Researcher: The target is an HPt domain-containing protein from Desulfatirhabdium butyrativorans, possibly just one domain of it. The site is a surface formed by helices, and the binder is a 112-residue nanobody, numbered sequentially rather than by an antibody scheme.

Target sequence: MDFKTIAGNLGLDEEDIVEVAQLFIQTAPGELEKLAQAQRNMDAKLAAEAAHSIKGSSSTLGLDETAKLAQIVVKQGREKDLEGLKSSLPRLIQELQHTVASLSQQIKDRTG

Starting nanobody: EVQLVESGGGLVQAGGSLRLSCVASGIDFSVDDMAWYRQPPGNERDWVATIINDVKMYADSVKGRFTVSRDNAKNTLYLQMNSLEPEDTATYYCWDYTNLIWGQGTLVTVSS

Predicted starting complex, target first:
């Protein structure tokens, strides 16, 4: 994932993507906390709520992999598929951590 | 158990300075992506600053006044707050993106 690919997918220039990436990074802790809590408590409703928010923000940014995994968690949470959530929640958490780190590195590369 | 503990808060006059510390126990966060957030009385938690791969990002309201840093030898994250204003009154929290934990919070009160 890089800013050129994201910008191409959205029809925006890279400077606009920097602003959007910063917003994604700054909002991620709240969603990560909810996902971690949902994983600890196997709370299907909280999982669906947090994943729905992540899907929205990921889709707005054109982050297709993140959005697809978030949608899986939304569906499993709404269906109370706890066995599916045992696998998908850690994957979504890791994906979101990776996305934050990747976006951060690309911001660093552009601003020095 | 893994904990983040903030300290350094207190009552300060407008125009004053404080340095907040966030110390981890049970983990080494020296390479973790970290952030500072704050929660003003009766309000939601707002982003203040992020340090990710040594890239420092700040909310517009604190740019030029606040500096995030870390001392890896002491496993400590800092927030230097200068030129404090009454609007900076809040409970300040550190966040670890890797371990997905918030600190306990430290109250900063800025009087006019």
């Amino acid at each position: 994932m890089d800013f050129k690919t994201i910008a191409g997918n959205l029809g925006l220039d890279e400077e606009d993507i920097v602003e959007v990436a910063q917003l994604f990074i700054q909002t991620a802790p709240g969603e990560l906390e909810k996902l971690a809590q949902a994983q600890r408590n196997m709370d299907a409703k909280l999982a669906a709520e947090a994943a729905h928010s992540i899907k929205g923000s990921s889709s707005t940014l054109g982050l297709d992999e993140t959005a697809k995994l978030a949608q899986i968690v939304v569906k499993q949470g709404r269906e109370k598929d706890l066995e599916g959530l045992k696998s998908s929640l850690p994957r979504l958490i890791q994906e979101l951590q990776h996305t934050v780190a990747s976006l951060s590195q690309q911001i660093k590369d552009r601003t020095g | 158990e893994v904990q983040l503990v903030e300290s350094g808060g207190g009552l300060v006059q407008a125009g004053g300075s404080l340095r907040l510390s966030c110390v981890a126990s049970g983990i080494d966060f020296s390479v973790d992506d970290m952030a500072w957030y704050r929660q003003p009385p009766g309000n939601e938690r707002d982003w203040v600053a992020t340090i990710i791969n040594d890239v420092k990002m700040y909310a517009d309201s604190v740019k030029g006044r606040f500096t995030v840093s870390r001392d890896n030898a002491k496993n400590t994250l800092y927030l230097q707050m200068n030129s404090l204003e009454p609007e900076d009154t809040a409970t300040y929290y550190c966040w670890d993106y890797t371990n997905l934990i918030w600190g306990q919070g430290t109250l900063v009160t800025v009087s006019s």

Modeller: All the structures and binding effects here are computed, and would need experiments to confirm them.

Researcher: How would D33N, in CDR1, change the binder's engagement with the target?

Modeller: It is predicted to strengthen engagement, and this design becomes the current lead. The aspartate only grazes target A101, and the asparagine has no consistent target contact, so contacts don't explain the gain. Removing a negative charge near the interface may help.

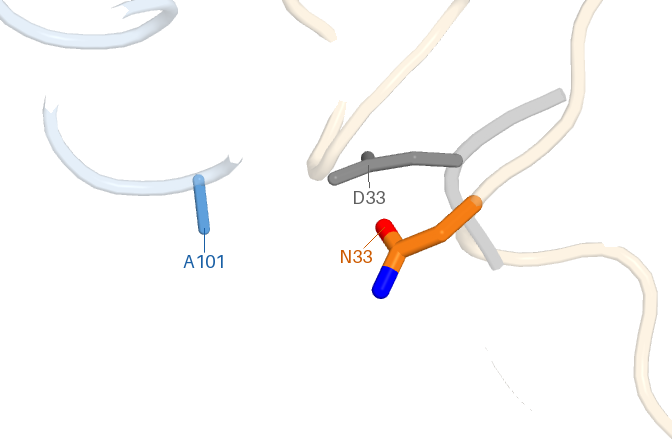
D33N near target A101, with the old side chain gray, the new one orange and target residues blue. Only one of the repeated predictions is pictured each time, with dashes for its possible hydrogen bonds; the text goes by what most predictions agree on, which may be fewer bonds.

Researcher: Tell me if Y97I, in CDR3, compromises binding.

Modeller: Yes, severely, by prediction. The tyrosine lies against target P29, L32 and V100 and hydrogen-bonds to the backbone of target I25, while its own backbone bonds to target Q97. With isoleucine, no reliable bound arrangement emerges. A shorter, branched side chain probably cannot cover the same patch.

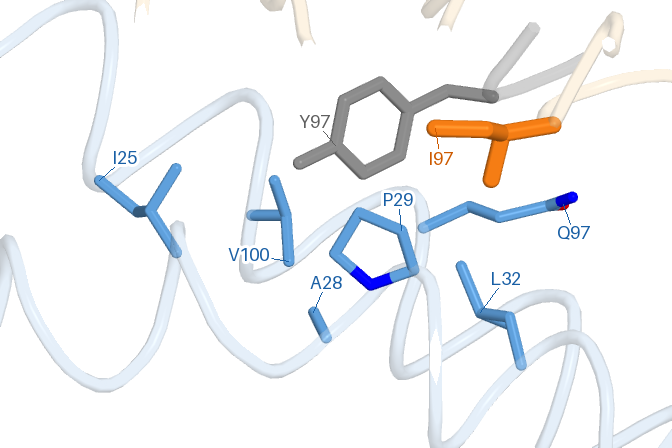
Y97I with target I25, P29, L32, Q97 and V100.

Researcher: Rate L100Y, also in CDR3, as positive, negative or null for affinity.

Modeller: Strongly negative, as modelled. The leucine rests on target L32 and Q97, whereas the tyrosine meets target I25 and Q26 in a shifted pose. Binder I52 loses contact with target S104, and binder Y97 loses its bond to target I25. The ring may be too bulky for the leucine's place.

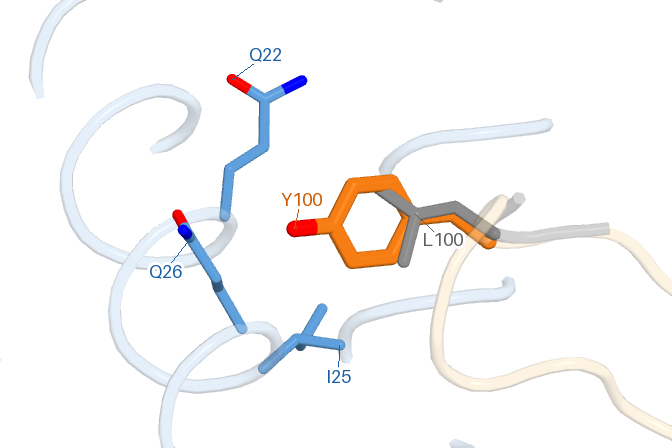
L100Y with target Q22, I25 and Q26.

Researcher: Is V55T, in CDR2, better, worse or the same as the current lead?

Modeller: About the same in the predictions, so valine stays. Valine touches target S104 and K108, and threonine keeps only K108. The two have similar shapes, which may be what matters here.

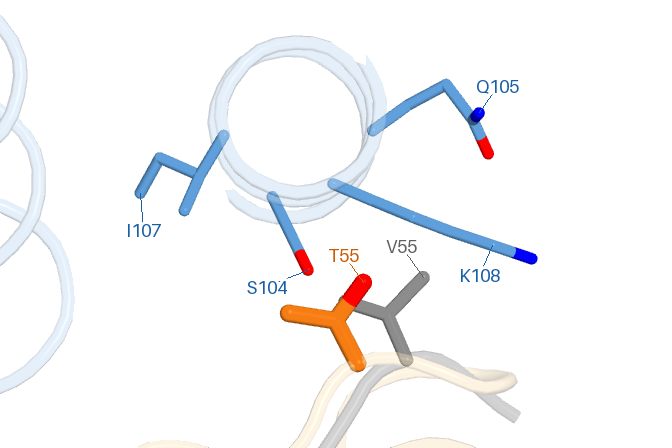
V55T with target S104, Q105, I107 and K108.

Researcher: What would you expect from M57A, in the same loop?

Modeller: Expect stronger binding, probably, and it joins D33N in the current lead. Methionine reaches to target I25, while alanine sits against target S104 and I107. In the framework, binder W47 gains contacts with target Q22 and I25, and binder Y37 moves its hydrogen bond from the backbone of target Q26 to that of I25. Binder Y97 gives up its bond to target I25, and binder I52 leaves target S104. Removing the long side chain seems to let the surfaces settle together differently.

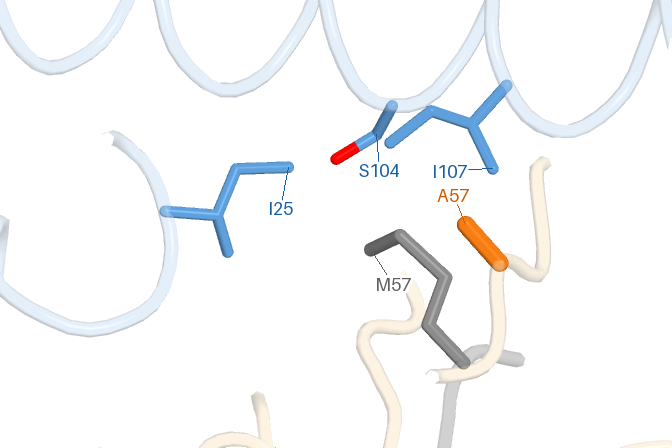
M57A with target I25, S104 and I107.

Researcher: How would A57Q alter engagement?

Modeller: It weakens the predicted engagement, so alanine is kept. Glutamine still touches target I107 but loses S104, and binder W47 comes away from target Q22, I25 and I107. Hydrogen bonds gained by binder Y37, Y97 and T98 evidently don't compensate. A long, polar side chain appears to suit this spot poorly.

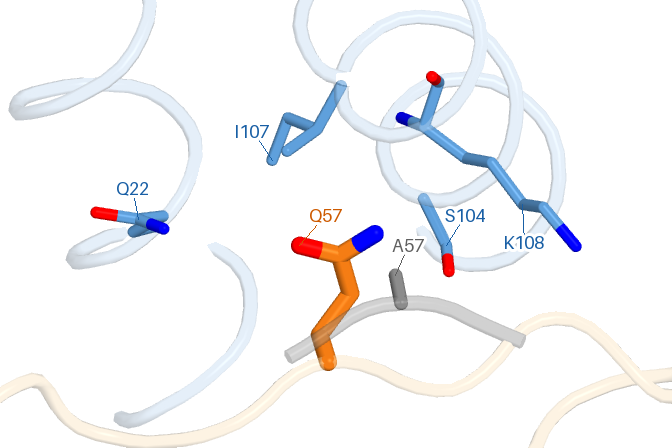
A57Q with target Q22, S104, I107 and K108.

Researcher: Does V55R compromise binding?

Modeller: Yes, predicted binding is far poorer. Valine nestles against target Q105 and K108, but the arginine design has no dependable pose. Extra length and a positive charge beside that lysine are both plausible causes.

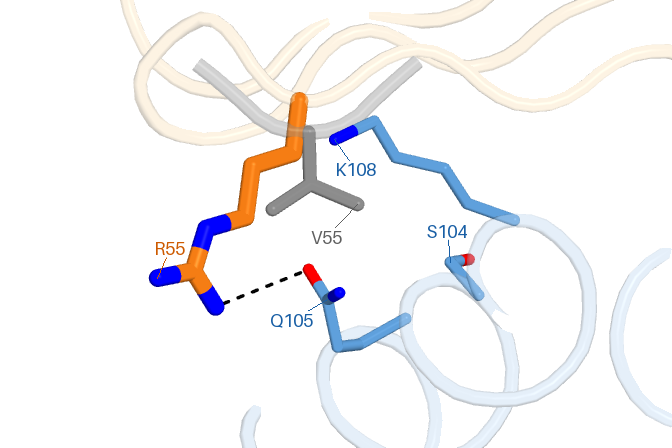
V55R with target S104, Q105 and K108.

Researcher: Is L100I positive, negative or null for affinity?

Modeller: Null, most likely, and the current lead stands. Leucine contacts target L32, and isoleucine adds target E33 and A36 with no clear computed benefit. Either aliphatic shape seems to fit.

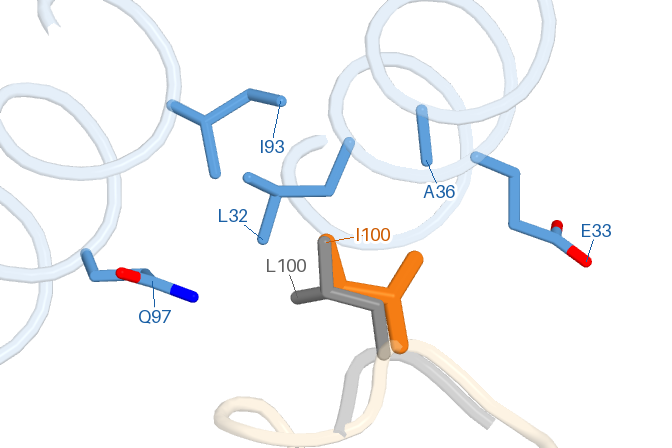
L100I with target L32, E33, A36, I93 and Q97.

Researcher: Is L100F better, worse or the same for binding?

Modeller: Much worse, the modelling suggests. Where leucine sits on target L32, phenylalanine leaves the binder without a convincing placement. Since tyrosine also fares badly, the likely trouble is the ring itself more than tyrosine's hydroxyl.

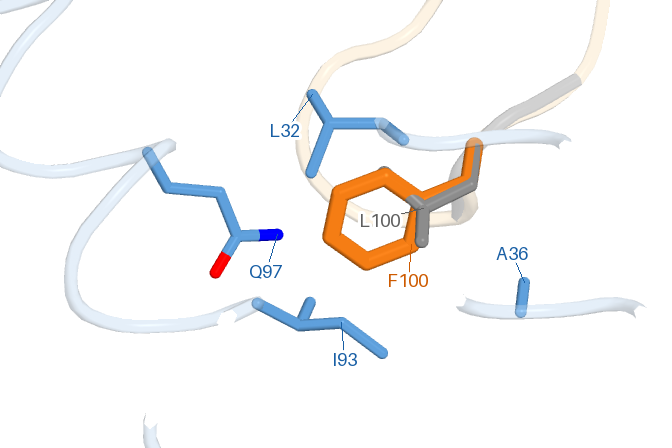
L100F with target L32, A36, I93 and Q97.

Researcher: What would you expect if A57I were applied?

Modeller: Expect tighter binding, and this becomes the current lead. Isoleucine keeps alanine's contacts with target S104 and I107 and adds K108. Binder V55 gains target S104 and binder L100 gains target A36, though binder W47 loses target I107 and binder K63 loses target T111. Size alone cannot explain this position, because alanine outperforms methionine and glutamine. A compact, branched hydrocarbon probably fills the space beside target I107 better than a long, flexible chain.

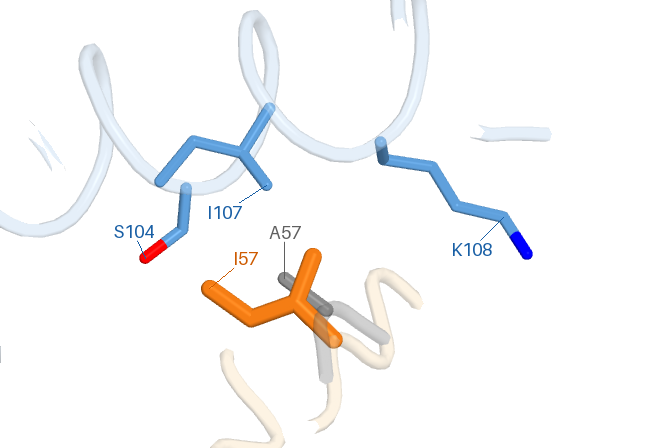
A57I with target S104, I107 and K108.

Researcher: How would L100Q affect engagement?

Modeller: It is predicted to weaken it greatly. Leucine now lies against target L32, A36 and I93, all nonpolar, and with glutamine no trustworthy pose is found. An amide there would presumably shed water without finding hydrogen-bond partners.

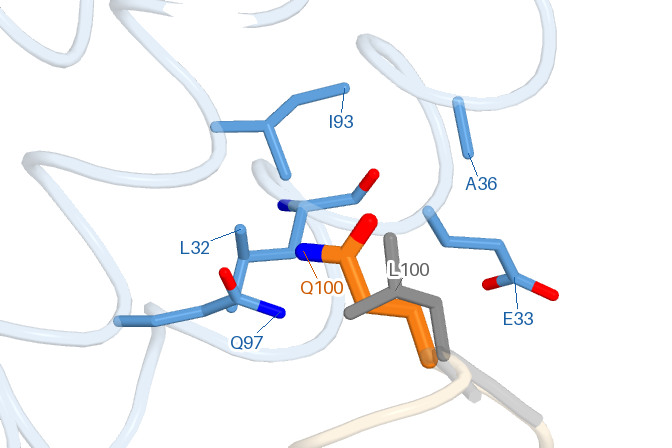
L100Q with target L32, E33, A36, I93 and Q97.

Researcher: Tell me if V55T compromises binding with isoleucine at binder position 57.

Modeller: No, predicted binding is intact but no better, so valine remains. Both residues touch target S104, Q105 and K108, and threonine adds a hydrogen bond to Q105. That bond may merely replace one with water, giving little net gain.

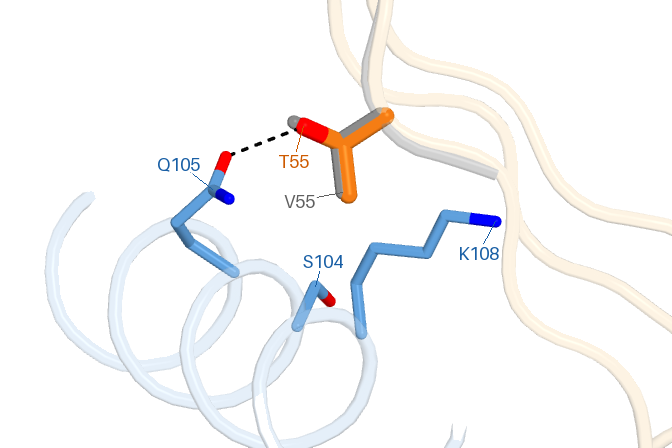
V55T with target S104, Q105 and K108.

Researcher: Rate I52V, in CDR2, for affinity.

Modeller: Most likely null by prediction, and isoleucine is retained. It touches target V100 and A101, while the shorter valine reaches only A101. The contact with target V100 apparently contributes little from this position.

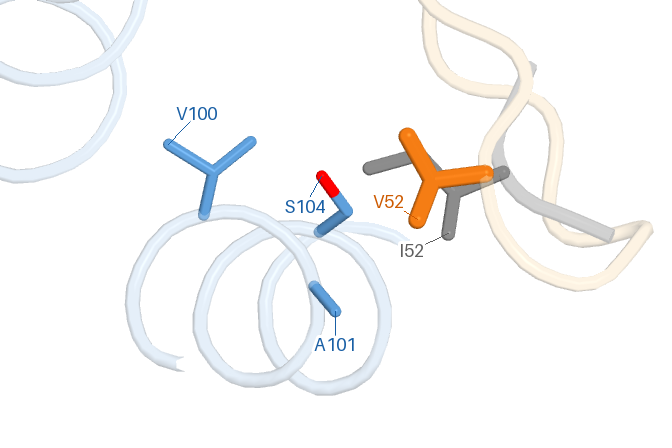
I52V with target V100, A101 and S104.

Researcher: Is L100I better, worse or the same on the current lead?

Modeller: About the same, as computed, so leucine stays. Isoleucine keeps target L32 and A36 and trades I93 for E33, while binder Y37 gains a hydrogen bond to the backbone of target Q26. The contacts change, but the nonpolar patch remains largely covered.

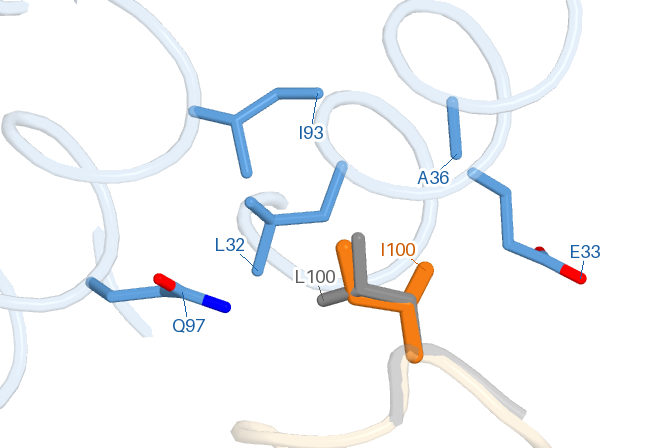
L100I with target L32, E33, A36, I93 and Q97.

Researcher: What would you expect from Y97K?

Modeller: Expect far weaker binding. Tyrosine still covers target P29, L32 and V100, with its backbone bonded to target Q97, whereas the lysine design cannot be placed with confidence. A flexible, charged chain is probably a poor substitute for a flat ring on this hydrophobic surface.

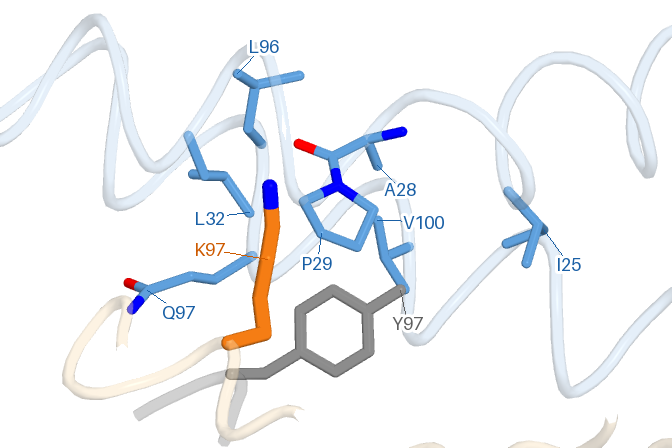
Y97K with target P29, L32, Q97 and V100.

Researcher: How would Y97H change engagement?

Modeller: It sharply weakens predicted engagement, and tyrosine stays. Histidine gives no credible pose to compare with tyrosine's fit on target P29, L32 and V100. Its ring is smaller and more polar, which suggests that aromaticity alone is not enough.

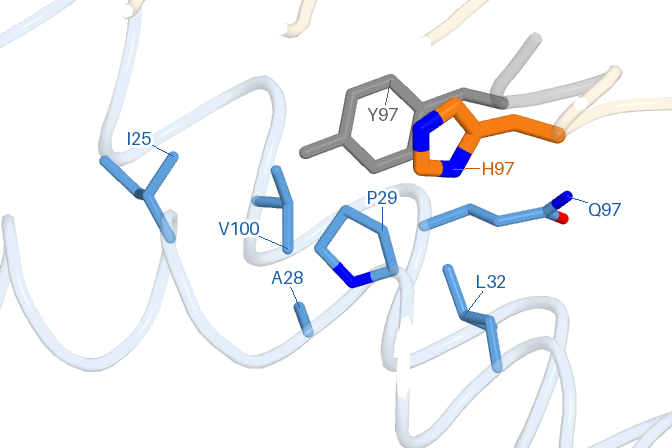
Y97H with target P29, L32, Q97 and V100.

Researcher: Which design is best overall?

Modeller: The one carrying D33N/M57I relative to the start. It is predicted to bind far better than the starting nanobody, with a confidently modelled interface.

Its sequence is: EVQLVESGGGLVQAGGSLRLSCVASGIDFSVDNMAWYRQPPGNERDWVATIINDVKIYADSVKGRFTVSRDNAKNTLYLQMNSLEPEDTATYYCWDYTNLIWGQGTLVTVSS

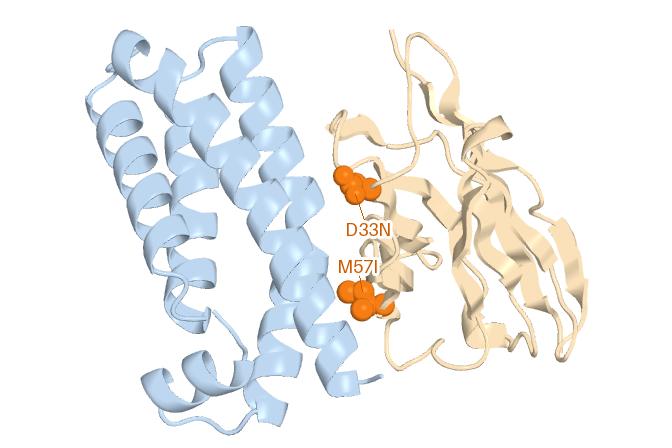
The final complex, with the target pale blue, the binder pale orange and side chains that differ from the start as orange spheres.

Researcher: What does this target want from a binder?

Modeller: The predictions favor close, mostly nonpolar packing on its helices. In CDR3, they favor tyrosine at 97 over target P29, L32 and V100, and leucine or isoleucine at 100 against target L32 and A36. In CDR2, isoleucine does best at 57, beside target S104, I107 and K108. Binder position 55 takes valine or threonine, and 52 takes isoleucine or valine. At binder position 33, asparagine is preferred to aspartate, for reasons the contacts leave open.

Binder Y37, R45, W47, W95 and W102 complete the modelled interface along the stretch from target Q22 to E33, including hydrogen bonds to I25, Q26 and E33. They are never varied, so their individual importance is unknown.

On the binder, the predictions argue against isoleucine, lysine or histidine at 97, aromatic rings or glutamine at 100, arginine at 55, and long, flexible side chains at 57.